Antibody Fv variants against rice acyl-CoA-binding domain-containing protein 2

Target, acyl-CoA-binding domain-containing protein 2 from Oryza sativa subsp. japonica: MGLQEEFEEFAEKAKTLPDTISNEDKLLLYGLYKQATVGPVTTGRPGIFNLKDRYKWDAWKAVEGKSKEEAMADYITKVKQLLEEASASTS

Starting Fv: VH: EVQLVQSGAEVKKPGASVKVSCKASGYTFTDHDIHWVRQAPGQGLEWIGGIEPDEGLVIYRRKFQGRVTMTADTSTSTVYMELSSLRSEDTAVYYCARAEGTRWAYWGQGTLVTVSS VL: DVQVTQSPSSLSASVGDRVTITCRSSQSIASSNGNSYVSWYLHKPGKAPQLLIYEVSKRASGVPDRFSGSGSGTDFTLTISSLQPEDFATYYCMQGFGNSATFGQGTKVEIK

Predicted structure:
């Protein structure tokens, strides 16, 4: 299984993560996903009147130094970690 | 009908904290950011910060960073603003407002916070 | 932070007068998509601020057409074409750009 195929698999699995994962982790996954699929952010930073878009942009900006391949690998690793944590907390 | 209803007036001593509530009704609470503005006696309007209530994402004016905390409770459709380490210059009427960009059409009635020794 | 200066700080006027209030920012405030985040509020003692104008020139719902806004770049204007008794109040512009929202210091419109 290649890196791209594994990335797509875990992008699908990420949809099963609970809503209770931290905002920090949600934003990290968003940033890595955008870096992996689009590359570095090229738009300007959103203003303070749309805080969701602003925080998402910052998360994407924070990982702009990663190659697409590095972002894919880091995304996969993080989703695996969060899925394991979610399974461990289920009674 | 959109309404924002704030908690009642507070009297505090210097060094204490105050927590003002803003209960929203008449719209989907998580669809709009809430911003806080104050007016000290004889002064103009001063922006404090804002919160996105679905994820609890915040932005604070730099001068309040470290003293202000904003939270949201989606189960009660209520936003809270807590200001700590109060000083006499924090005496003001505090307002919450629902934001659609710069279109702040809906405001709470205001909460007087008095800080006196 | 963008600094915002209103002029005049106060004025005296009669019912029926045309009133013009200006709001100047220390930097151009057009967003990356060209929209300016400028709004105008009316404020009376003991009441919450009332939105008049948003996005430079758009009148809020229920605001009479005697109120209009204009401007671009660093200079923005609120105009009241024919002042009414209920218009004696303090007016604030607000601008949002970068990391903050900033109100002007206010313009008090008083009866002559």
């Amino acid at each position: 299984m290649g890196l791209q195929e594994e990335f797509e698999e875990f992008a699908e699995k990420a949809k099963t993560l609970p809503d209770t994962i931290s905002n920090e982790d949600k934003l990290l996954l968003y940033g890595l996903y955008k870096q992996a699929t689009v590359g570095p952010v090229t738009t300007g930073r959103p203003g303070i009147f749309n805080l969701k878009d602003r925080y998402k942009w910052d998360a994407w900006k924070a990982v702009e130094g990663k190659s697409k391949e590095e972002a894919m690998a880091d995304y996969i690793t993080k989703v695996k970690q969060l899925l394991e944590e979610a399974s461990a907390s289920t009674s | 009908e959109v309404q924002l209803v704030q908690s009642g007036a507070e009297v505090k001593k210097p060094g204490a904290s105050v927590k003002v509530s803003c209960k929203a009704s008449g719209y989907t609470f998580t669809d709009h950011d809430i911003h806080w503005v104050r007016q000290a006696p004889g002064q103009g309007l001063e922006w404090i910060g804002g919160i996105e209530p679905d994820e609890g994402l915040v932005i604070y004016r730099r001068k309040f960073q470290g003293r202000v905390t904003m939270t949201a409770d989606t189960s009660t459709s209520t936003v809270y603003m807590e200001l700590s380490s109060l000083r006499s210059e924090d005496t003001a009427v505090y307002y919450c407002a629902r934001a659609e960009g710069t279109r702040w059409a809906y405001w709470g009635q205001g909460t007087l916070v008095t800080v006196s020794s | 932070d963008v600094q915002v200066t209103q002029s005049p700080s106060s004025l005296s006027a009669s019912v029926g007068d045309r009133v013009t209030i200006t709001c100047r920012s220390s930097q151009s405030i057009a967003s990356s998509n060209g929209n300016s985040y400028v709004s105008w509020y009316l404020h009376k003692p003991g009441k919450a601020p009332q939105l008049l104008i948003y996005e430079v020139s758009k009148r809020a719902s229920g605001v009479p057409d005697r109120f209009s806004g204009s401007g671009s770049g660093t200079d923005f204007t609120l105009t009241i074409s024919s002042l009414q008794p209920e218009d004696f109040a303090t007016y604030y512009c607000m601008q949002g750009f970068g990391n903050s929202a900033t109100f002007g210091q206010g313009t008090k419109v008083e009866i002559k």

Binder residues are marked HC (heavy chain) or LC (light chain), and unmarked residues belong to the target. Numbering is sequential along each chain. All structures and binding effects here are computed predictions, and none has been measured.

The site includes a loop carrying Arg45, Ile48, Phe49 and Asn50, and the helical residues Asn23, Lys26, Leu51, Lys52, Arg54 and Tyr55. In the starting Fv, the first parent sequence, acidic CDR-H2 residues pair with the two lysines, and HC Leu57 lies against Leu51, Lys52 and Tyr55. HC Trp47 and HC Ile59 meet Ile48, both chains touch Phe49, and CDR-L3 faces the arginines.

The first variant, HC E52D/LC N99D, is predicted to strengthen binding. LC Asn99 hydrogen-bonds to Arg45 and Arg54, whereas the similarly sized but charged Asp forms salt bridges with both. The shorter HC Asp52 keeps its salt bridge to Lys52 but no longer packs against it. Charge pairing with the arginines is a plausible source of the gain, though this variant does not separate the mutations. Both enter the parent sequence.

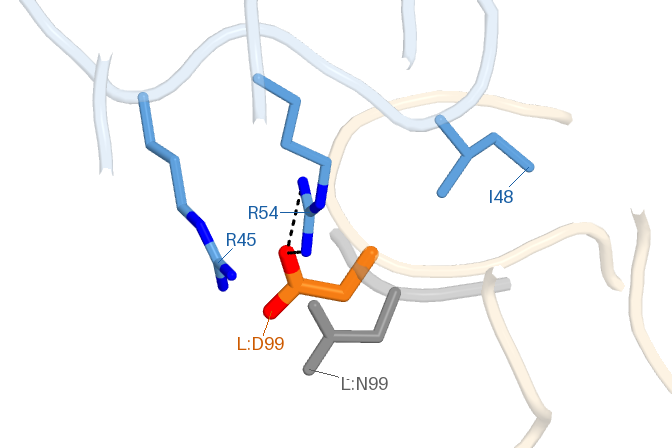
LC N99D beside Arg45 and Arg54, with the old side chain gray, the new one orange and target residues blue. Only one of the repeated predictions is pictured each time, with dashes for its possible hydrogen bonds; the text follows the consensus of the predictions, so the two can differ.

HC V58L/LC G96D is expected to hurt. HC position 58 bonds to Tyr55 through its backbone with either side chain. LC Gly96 only grazes Phe49, while Asp rests against it and hydrogen-bonds to the Ile48 backbone. However, LC Gly98 loses its own backbone bond to Ile48, and HC Asp52 loses its salt bridge. Neither mutation is kept.

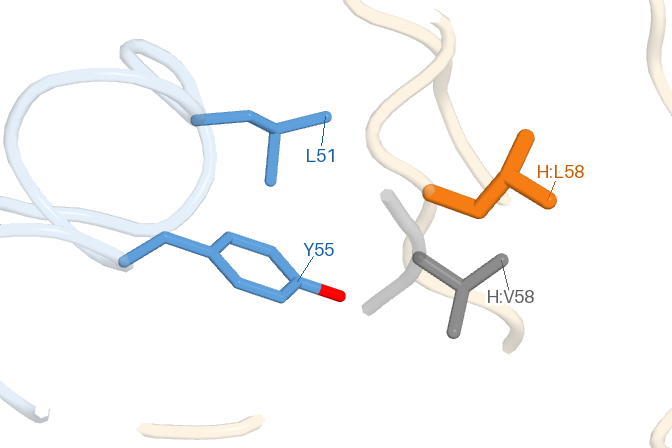
HC V58L with Leu51 and Tyr55.

LC D99N, a reversion, greatly reduces predicted binding. It removes the charge that pairs with Arg45 and Arg54, and the complex can no longer be modelled reliably. Because the two side chains are so close in shape, the charge appears to be what matters. LC Asp99 stays.

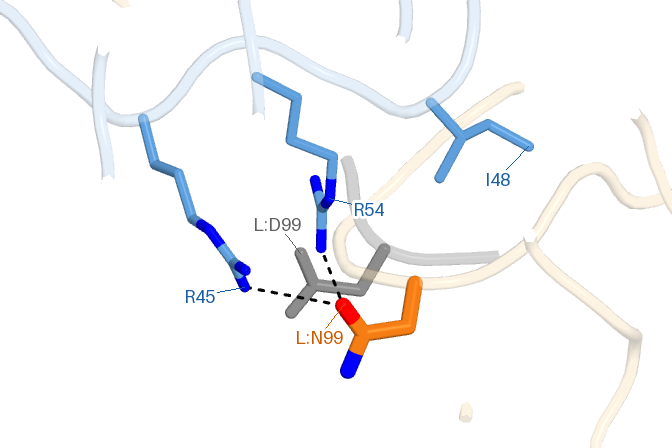
LC D99N with Arg45, Ile48 and Arg54.

HC D52F/HC E55W is predicted to weaken binding and is dropped. The Phe lies against Leu51 and Lys52, and the Trp against Asn23, Leu27 and Lys52. In exchange, Lys52 loses its salt bridges to HC positions 52 and 54, and the backbone bond to Asn23 disappears. The added aromatic surface seems not to repay these polar losses.

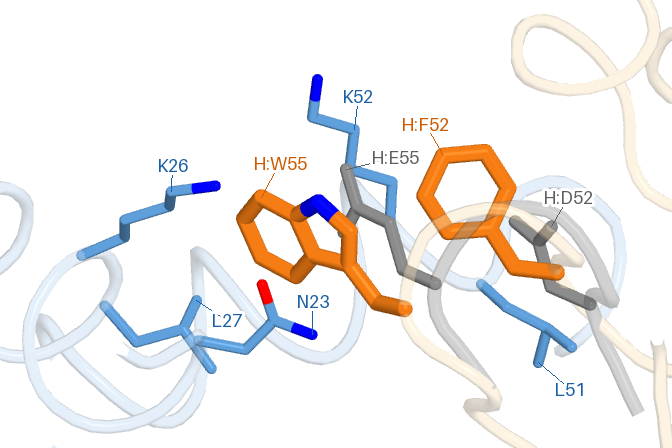
HC D52F/HC E55W among Asn23, Lys26, Leu27, Leu51 and Lys52.

With HC E100N/HC G101D/LC G96L, predicted binding is reduced. The two HC positions have little or no target contact before or after. LC Leu96 adds nonpolar contact with Ile48 and Phe49, but the HC Asp52 salt bridge and the LC Gly98 bond to Ile48 are lost. No single mutation can be blamed, and the parent sequence stands.

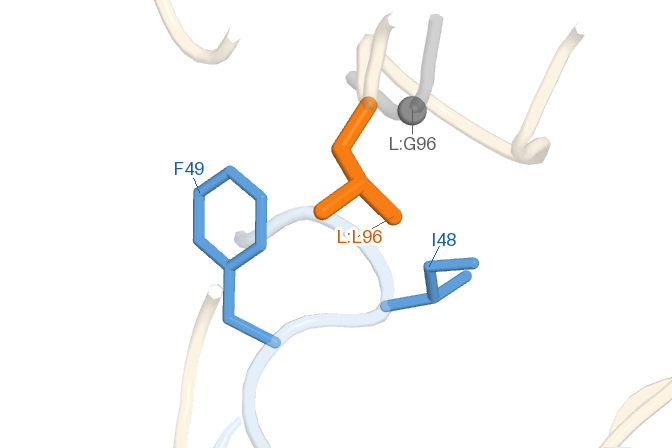
LC G96L next to Ile48 and Phe49.

HC G101D alone is predicted to be harmful and is not kept. Like the Gly, the Asp only skims Phe49, now brushing Asn50 too. HC Asp33 gains hydrogen bonds to the Asn50 and Leu51 backbone, while HC Trp47 leaves Ile48 and HC Asp52 loses its Leu51 contact and salt bridge. The cost may therefore come indirectly, from a shift in how the Fv sits.

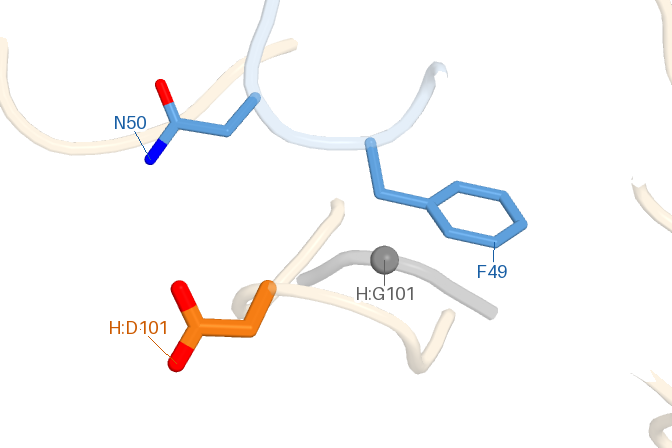
HC G101D near Phe49 and Asn50, with the old binder laid onto the new pose.

HC V58L/HC G101E/LC G96L is predicted to weaken binding severely. The backbone bond to Tyr55 persists, HC Glu101 hardly reaches Phe49, and LC Leu96 meets Ile48. Elsewhere HC Ile59 comes off Ile48, HC Thr102 comes off Phe49, and the HC Asp52 salt bridge breaks. The combination seems to disturb existing packing around the loop, and it is discarded.

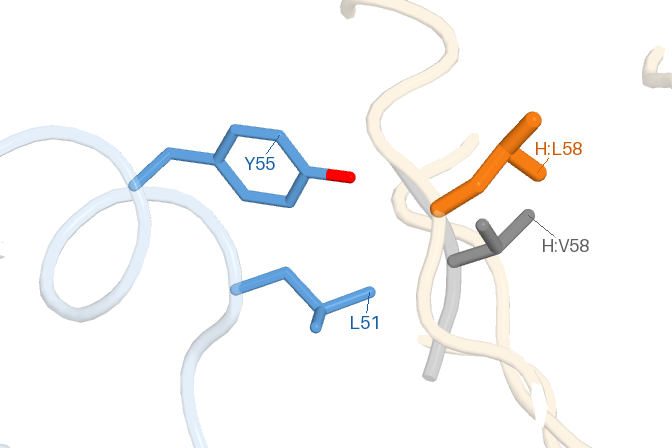
HC V58L alongside Leu51 and Tyr55.

LC G96W/LC A101L is expected to hurt. Two small residues with marginal contact become large ones, the Trp covering Gly47, Ile48 and Phe49 and the Leu touching Ile48. LC Gly98 again loses its backbone bond to Ile48, so the bulk may hold CDR-L3 out of position. The parent sequence is retained.

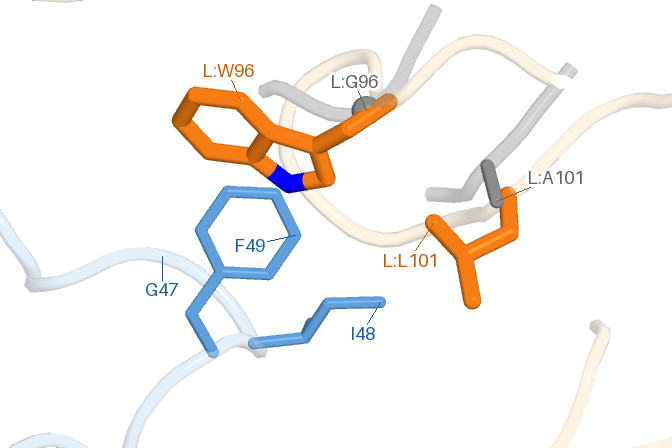
LC G96W/LC A101L with Gly47, Ile48 and Phe49.

Predicted binding falls sharply with LC D99L, which is rejected. Leu cannot replace the salt bridges to Arg45 and Arg54, and no dependable binding mode emerges. Together with the Asn result, this points to a need for negative charge here.

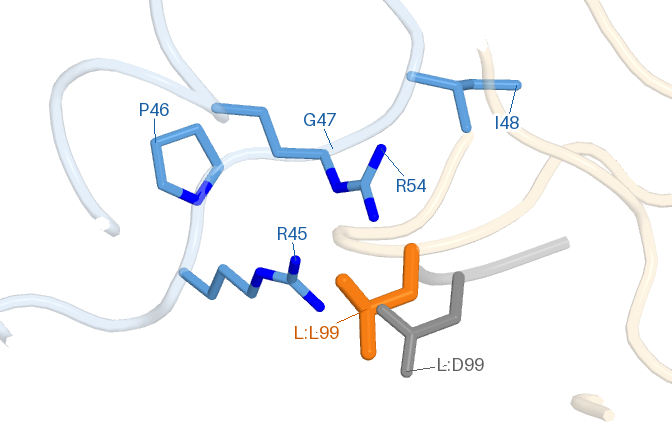
LC D99L by the Arg45 to Ile48 stretch and Arg54.

LC G98I is predicted to be helpful and joins the parent sequence. The Ile preserves the backbone bond that Gly makes to Ile48, adds a backbone hydrogen bond to Arg54, and leans on Arg45. Arginine has a long aliphatic stem, so a nonpolar neighbor can plausibly add packing while leaving the charged tip to LC Asp99.

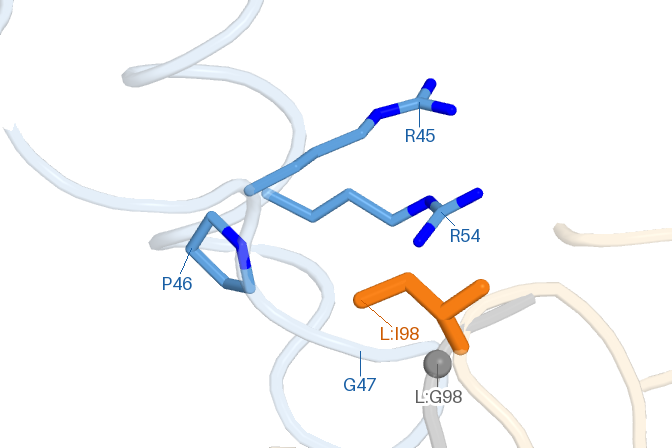
LC G98I with Arg45, Pro46, Gly47 and Arg54.

HC D33L/HC L57I strongly reduces predicted binding. HC Leu33 contacts Phe49 and Leu51, where the Asp has only glancing target contact, but HC Ile57 gives up Lys52. The backbone bonds from HC Glu55 to Asn23 and from HC Val58 to Tyr55 also vanish. Branching close to the backbone at HC position 57 may unsettle CDR-H2, although either mutation could be responsible. Both are dropped.

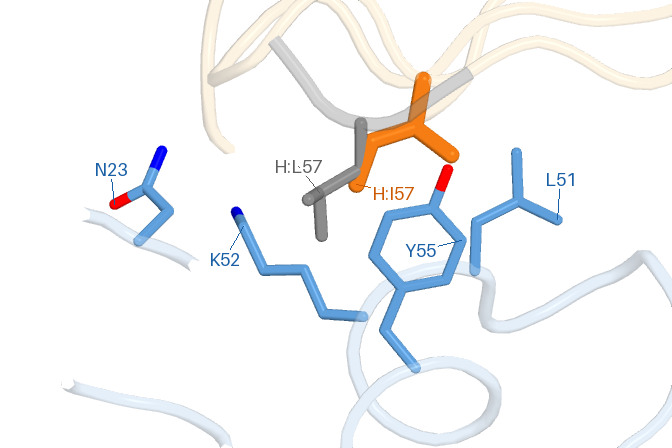
HC L57I among Asn23, Leu51, Lys52 and Tyr55.

With HC G101D/HC W104L/LC G96L, predicted binding is improved, and all three enter the parent sequence. HC Leu104 sits against Phe49, which the Trp only brushes, and LC Leu96 reaches both Ile48 and Phe49. HC Asp101 stays peripheral. HC Asp33 gains Phe49 contact and hydrogen bonds to the Asn50 and Leu51 backbone, while HC Asp52 loses its salt bridge. Since HC G101D and LC G96L appear in earlier unfavorable variants, the smaller residue at HC position 104 may let the loop settle between the leucines, but that mutation is not tested alone.

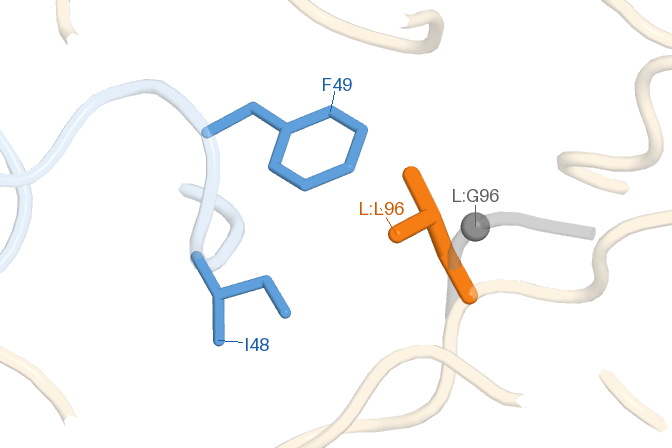
LC G96L with Ile48 and Phe49.

HC E55W/LC F97Y leaves predicted binding essentially unchanged. The Trp keeps the backbone bond to Asn23 and trades the Lys26 salt bridge for packing against Asn23, Lys26, Leu27 and Lys52, apparently an even exchange. Either ring at LC position 97 scarcely meets Ile48. The variant is not carried forward.

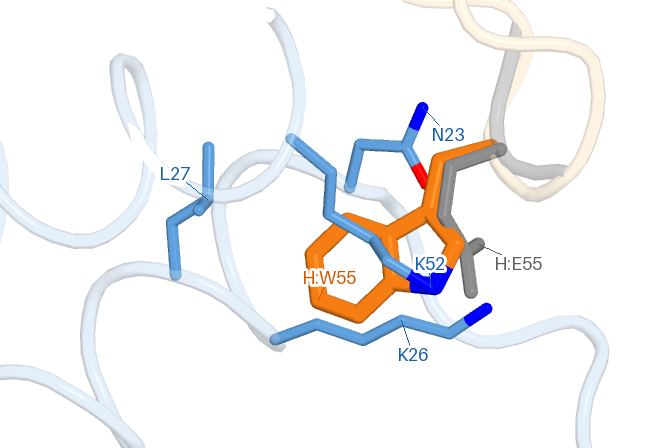
HC E55W beside Asn23, Lys26, Leu27 and Lys52.

HC L57V is expected to hurt badly. The shorter Val still touches Tyr55 but no longer reaches Asn23. Its neighbors lose their backbone bonds to Asn23 and Tyr55, along with the Lys26 salt bridge. This echoes the Ile variant and suggests that beta-branched residues support this part of CDR-H2 poorly. HC Leu57 stays.

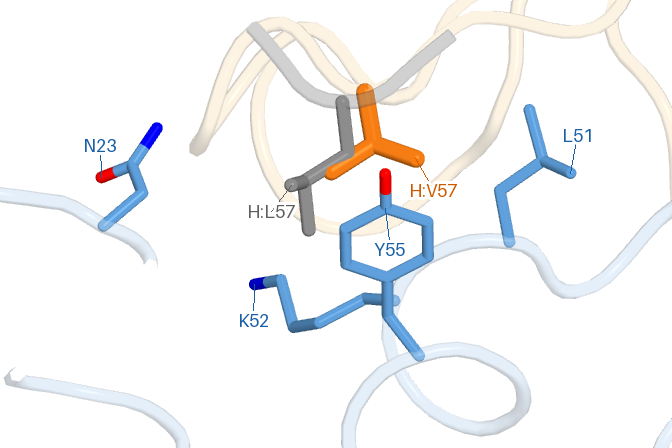
HC L57V with Asn23, Leu51, Lys52 and Tyr55.

On its own, HC V58L is predicted to be harmless, with no clear gain, and is not adopted. The bond to Tyr55 uses the binder's backbone and survives, which probably explains the tolerance. The earlier losses involving HC V58L may thus stem from its companion mutations, though the parent sequence differs.

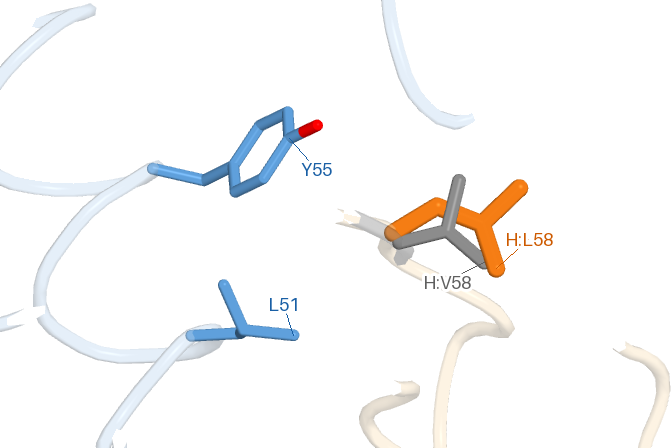
HC V58L near Leu51 and Tyr55.

HC H35M/HC L57M/HC L104M is predicted to weaken binding and is set aside. The methionines keep the old packing partners, and HC Met57 adds Leu27. However, Met cannot reproduce the hydrogen bond from HC His35 to the Ile48 backbone, and HC Asp33 slips off Phe49. The missing bond and the greater flexibility of Met are both possible costs.

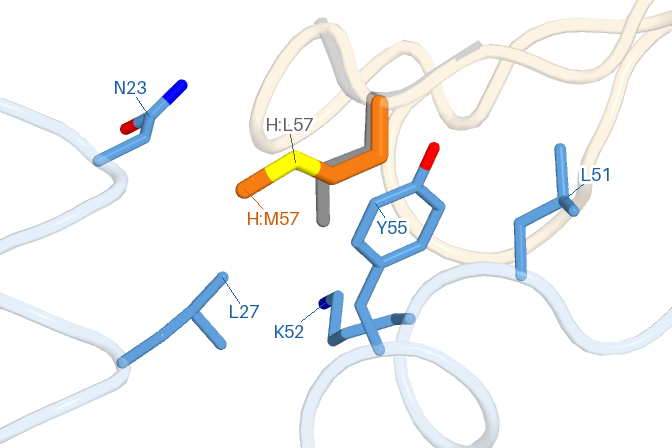
HC L57M with Asn23, Leu27 and Tyr55.

After HC E100L, predicted binding is about the same. The Glu only grazes Phe49 and the Leu has no consistent target contact, so this side chain seems to contribute little. The parent sequence keeps Glu.

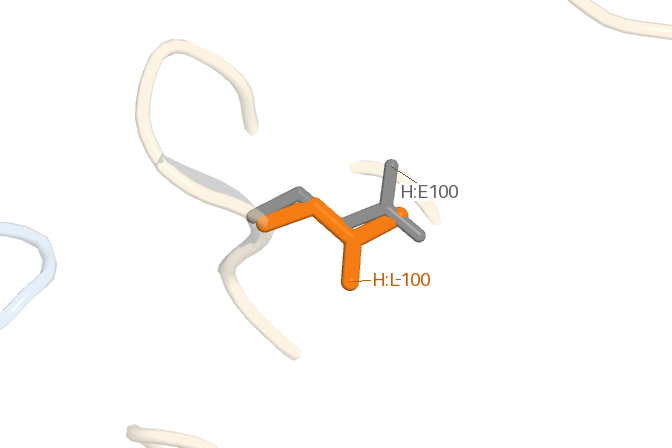
HC E100L, with no target residue close enough to be drawn.

HC H35F/LC D99F is predicted to be very harmful and is rejected. Phe can supply neither the His hydrogen bond to Ile48 nor the Asp salt bridges to the arginines, and the modelled complex is too uncertain to read new contacts from. Losing LC Asp99 could suffice, judging by its other replacements, so the effect of HC Phe35 remains unknown.

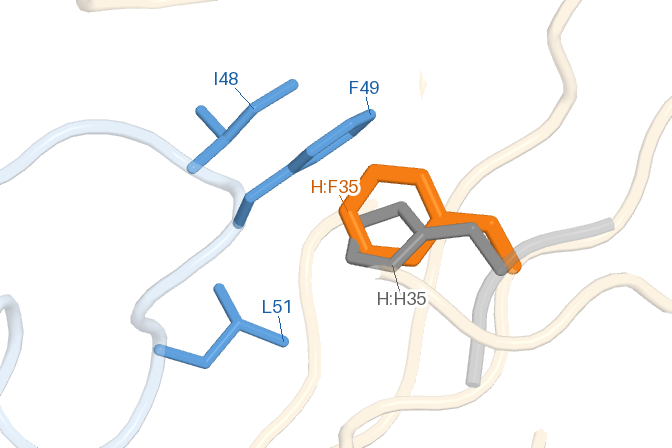
HC H35F with Ile48, Phe49 and Leu51.

HC D101E/LC L96G slightly reduces predicted binding. Either acid at HC position 101 stays at the fringe of Phe49 and Asn50. LC Gly96 gives up the Leu packing on Ile48 and Phe49 for a backbone bond to Ile48, and LC Ile98 loses its bond to Arg54. New LC contacts with Gly44, Pro46 and Gly47 may soften the loss. The parent sequence stands.

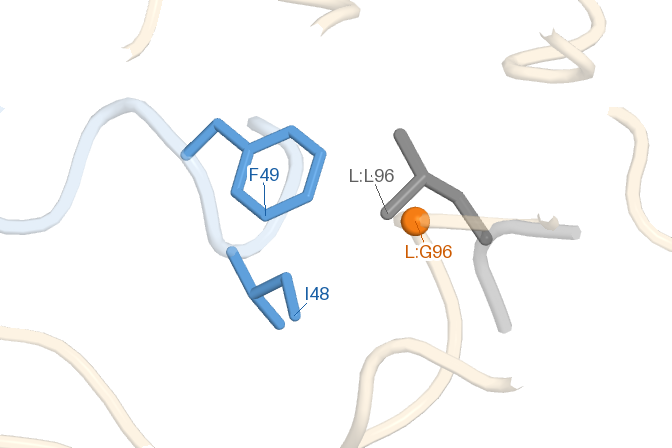
LC L96G beside Ile48 and Phe49.

The best design overall carries HC E52D/G101D/W104L and LC G96L/G98I/N99D. It has a confidently modelled interface and is predicted to bind far better than the starting Fv.

Final Fv: VH: EVQLVQSGAEVKKPGASVKVSCKASGYTFTDHDIHWVRQAPGQGLEWIGGIDPDEGLVIYRRKFQGRVTMTADTSTSTVYMELSSLRSEDTAVYYCARAEDTRLAYWGQGTLVTVSS VL: DVQVTQSPSSLSASVGDRVTITCRSSQSIASSNGNSYVSWYLHKPGKAPQLLIYEVSKRASGVPDRFSGSGSGTDFTLTISSLQPEDFATYYCMQLFIDSATFGQGTKVEIK

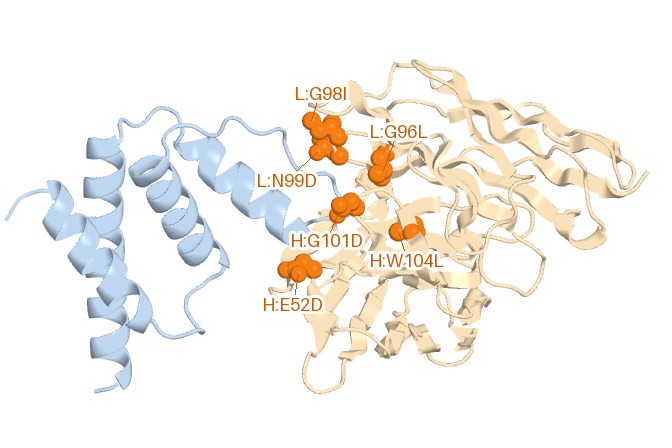
The whole final complex, with the target pale blue, the binder pale orange and side chains that differ from the start as orange spheres.

The predictions most clearly favor Asp at LC position 99, paired with Arg45 and Arg54, and they support Ile beside it at LC position 98. Around Ile48 and Phe49 they favor a nonpolar lining, with HC Leu104 and LC Leu96, introduced together with HC Asp101, joining HC Trp47, HC Ile59, HC Ala99 and LC Met94. Polar HC His35 and HC Asp33 complement this by hydrogen-bonding to the target backbone. In CDR-H2 the preference is for Leu at HC position 57, acids near Lys52, and intact backbone bonds to Asn23 and Tyr55. HC positions 55, 58 and 100 appear more tolerant.

The predictions argue against a neutral residue at LC position 99 and beta-branched residues at HC position 57. Less certainly, because the mutations come in groups, they disfavor Asp or Trp at LC position 96 and nonpolar replacements at HC positions 33, 35 and 52. Added hydrophobic contact alone is a poor guide here, and it needs weighing against the backbone bonds and charge pairs it displaces.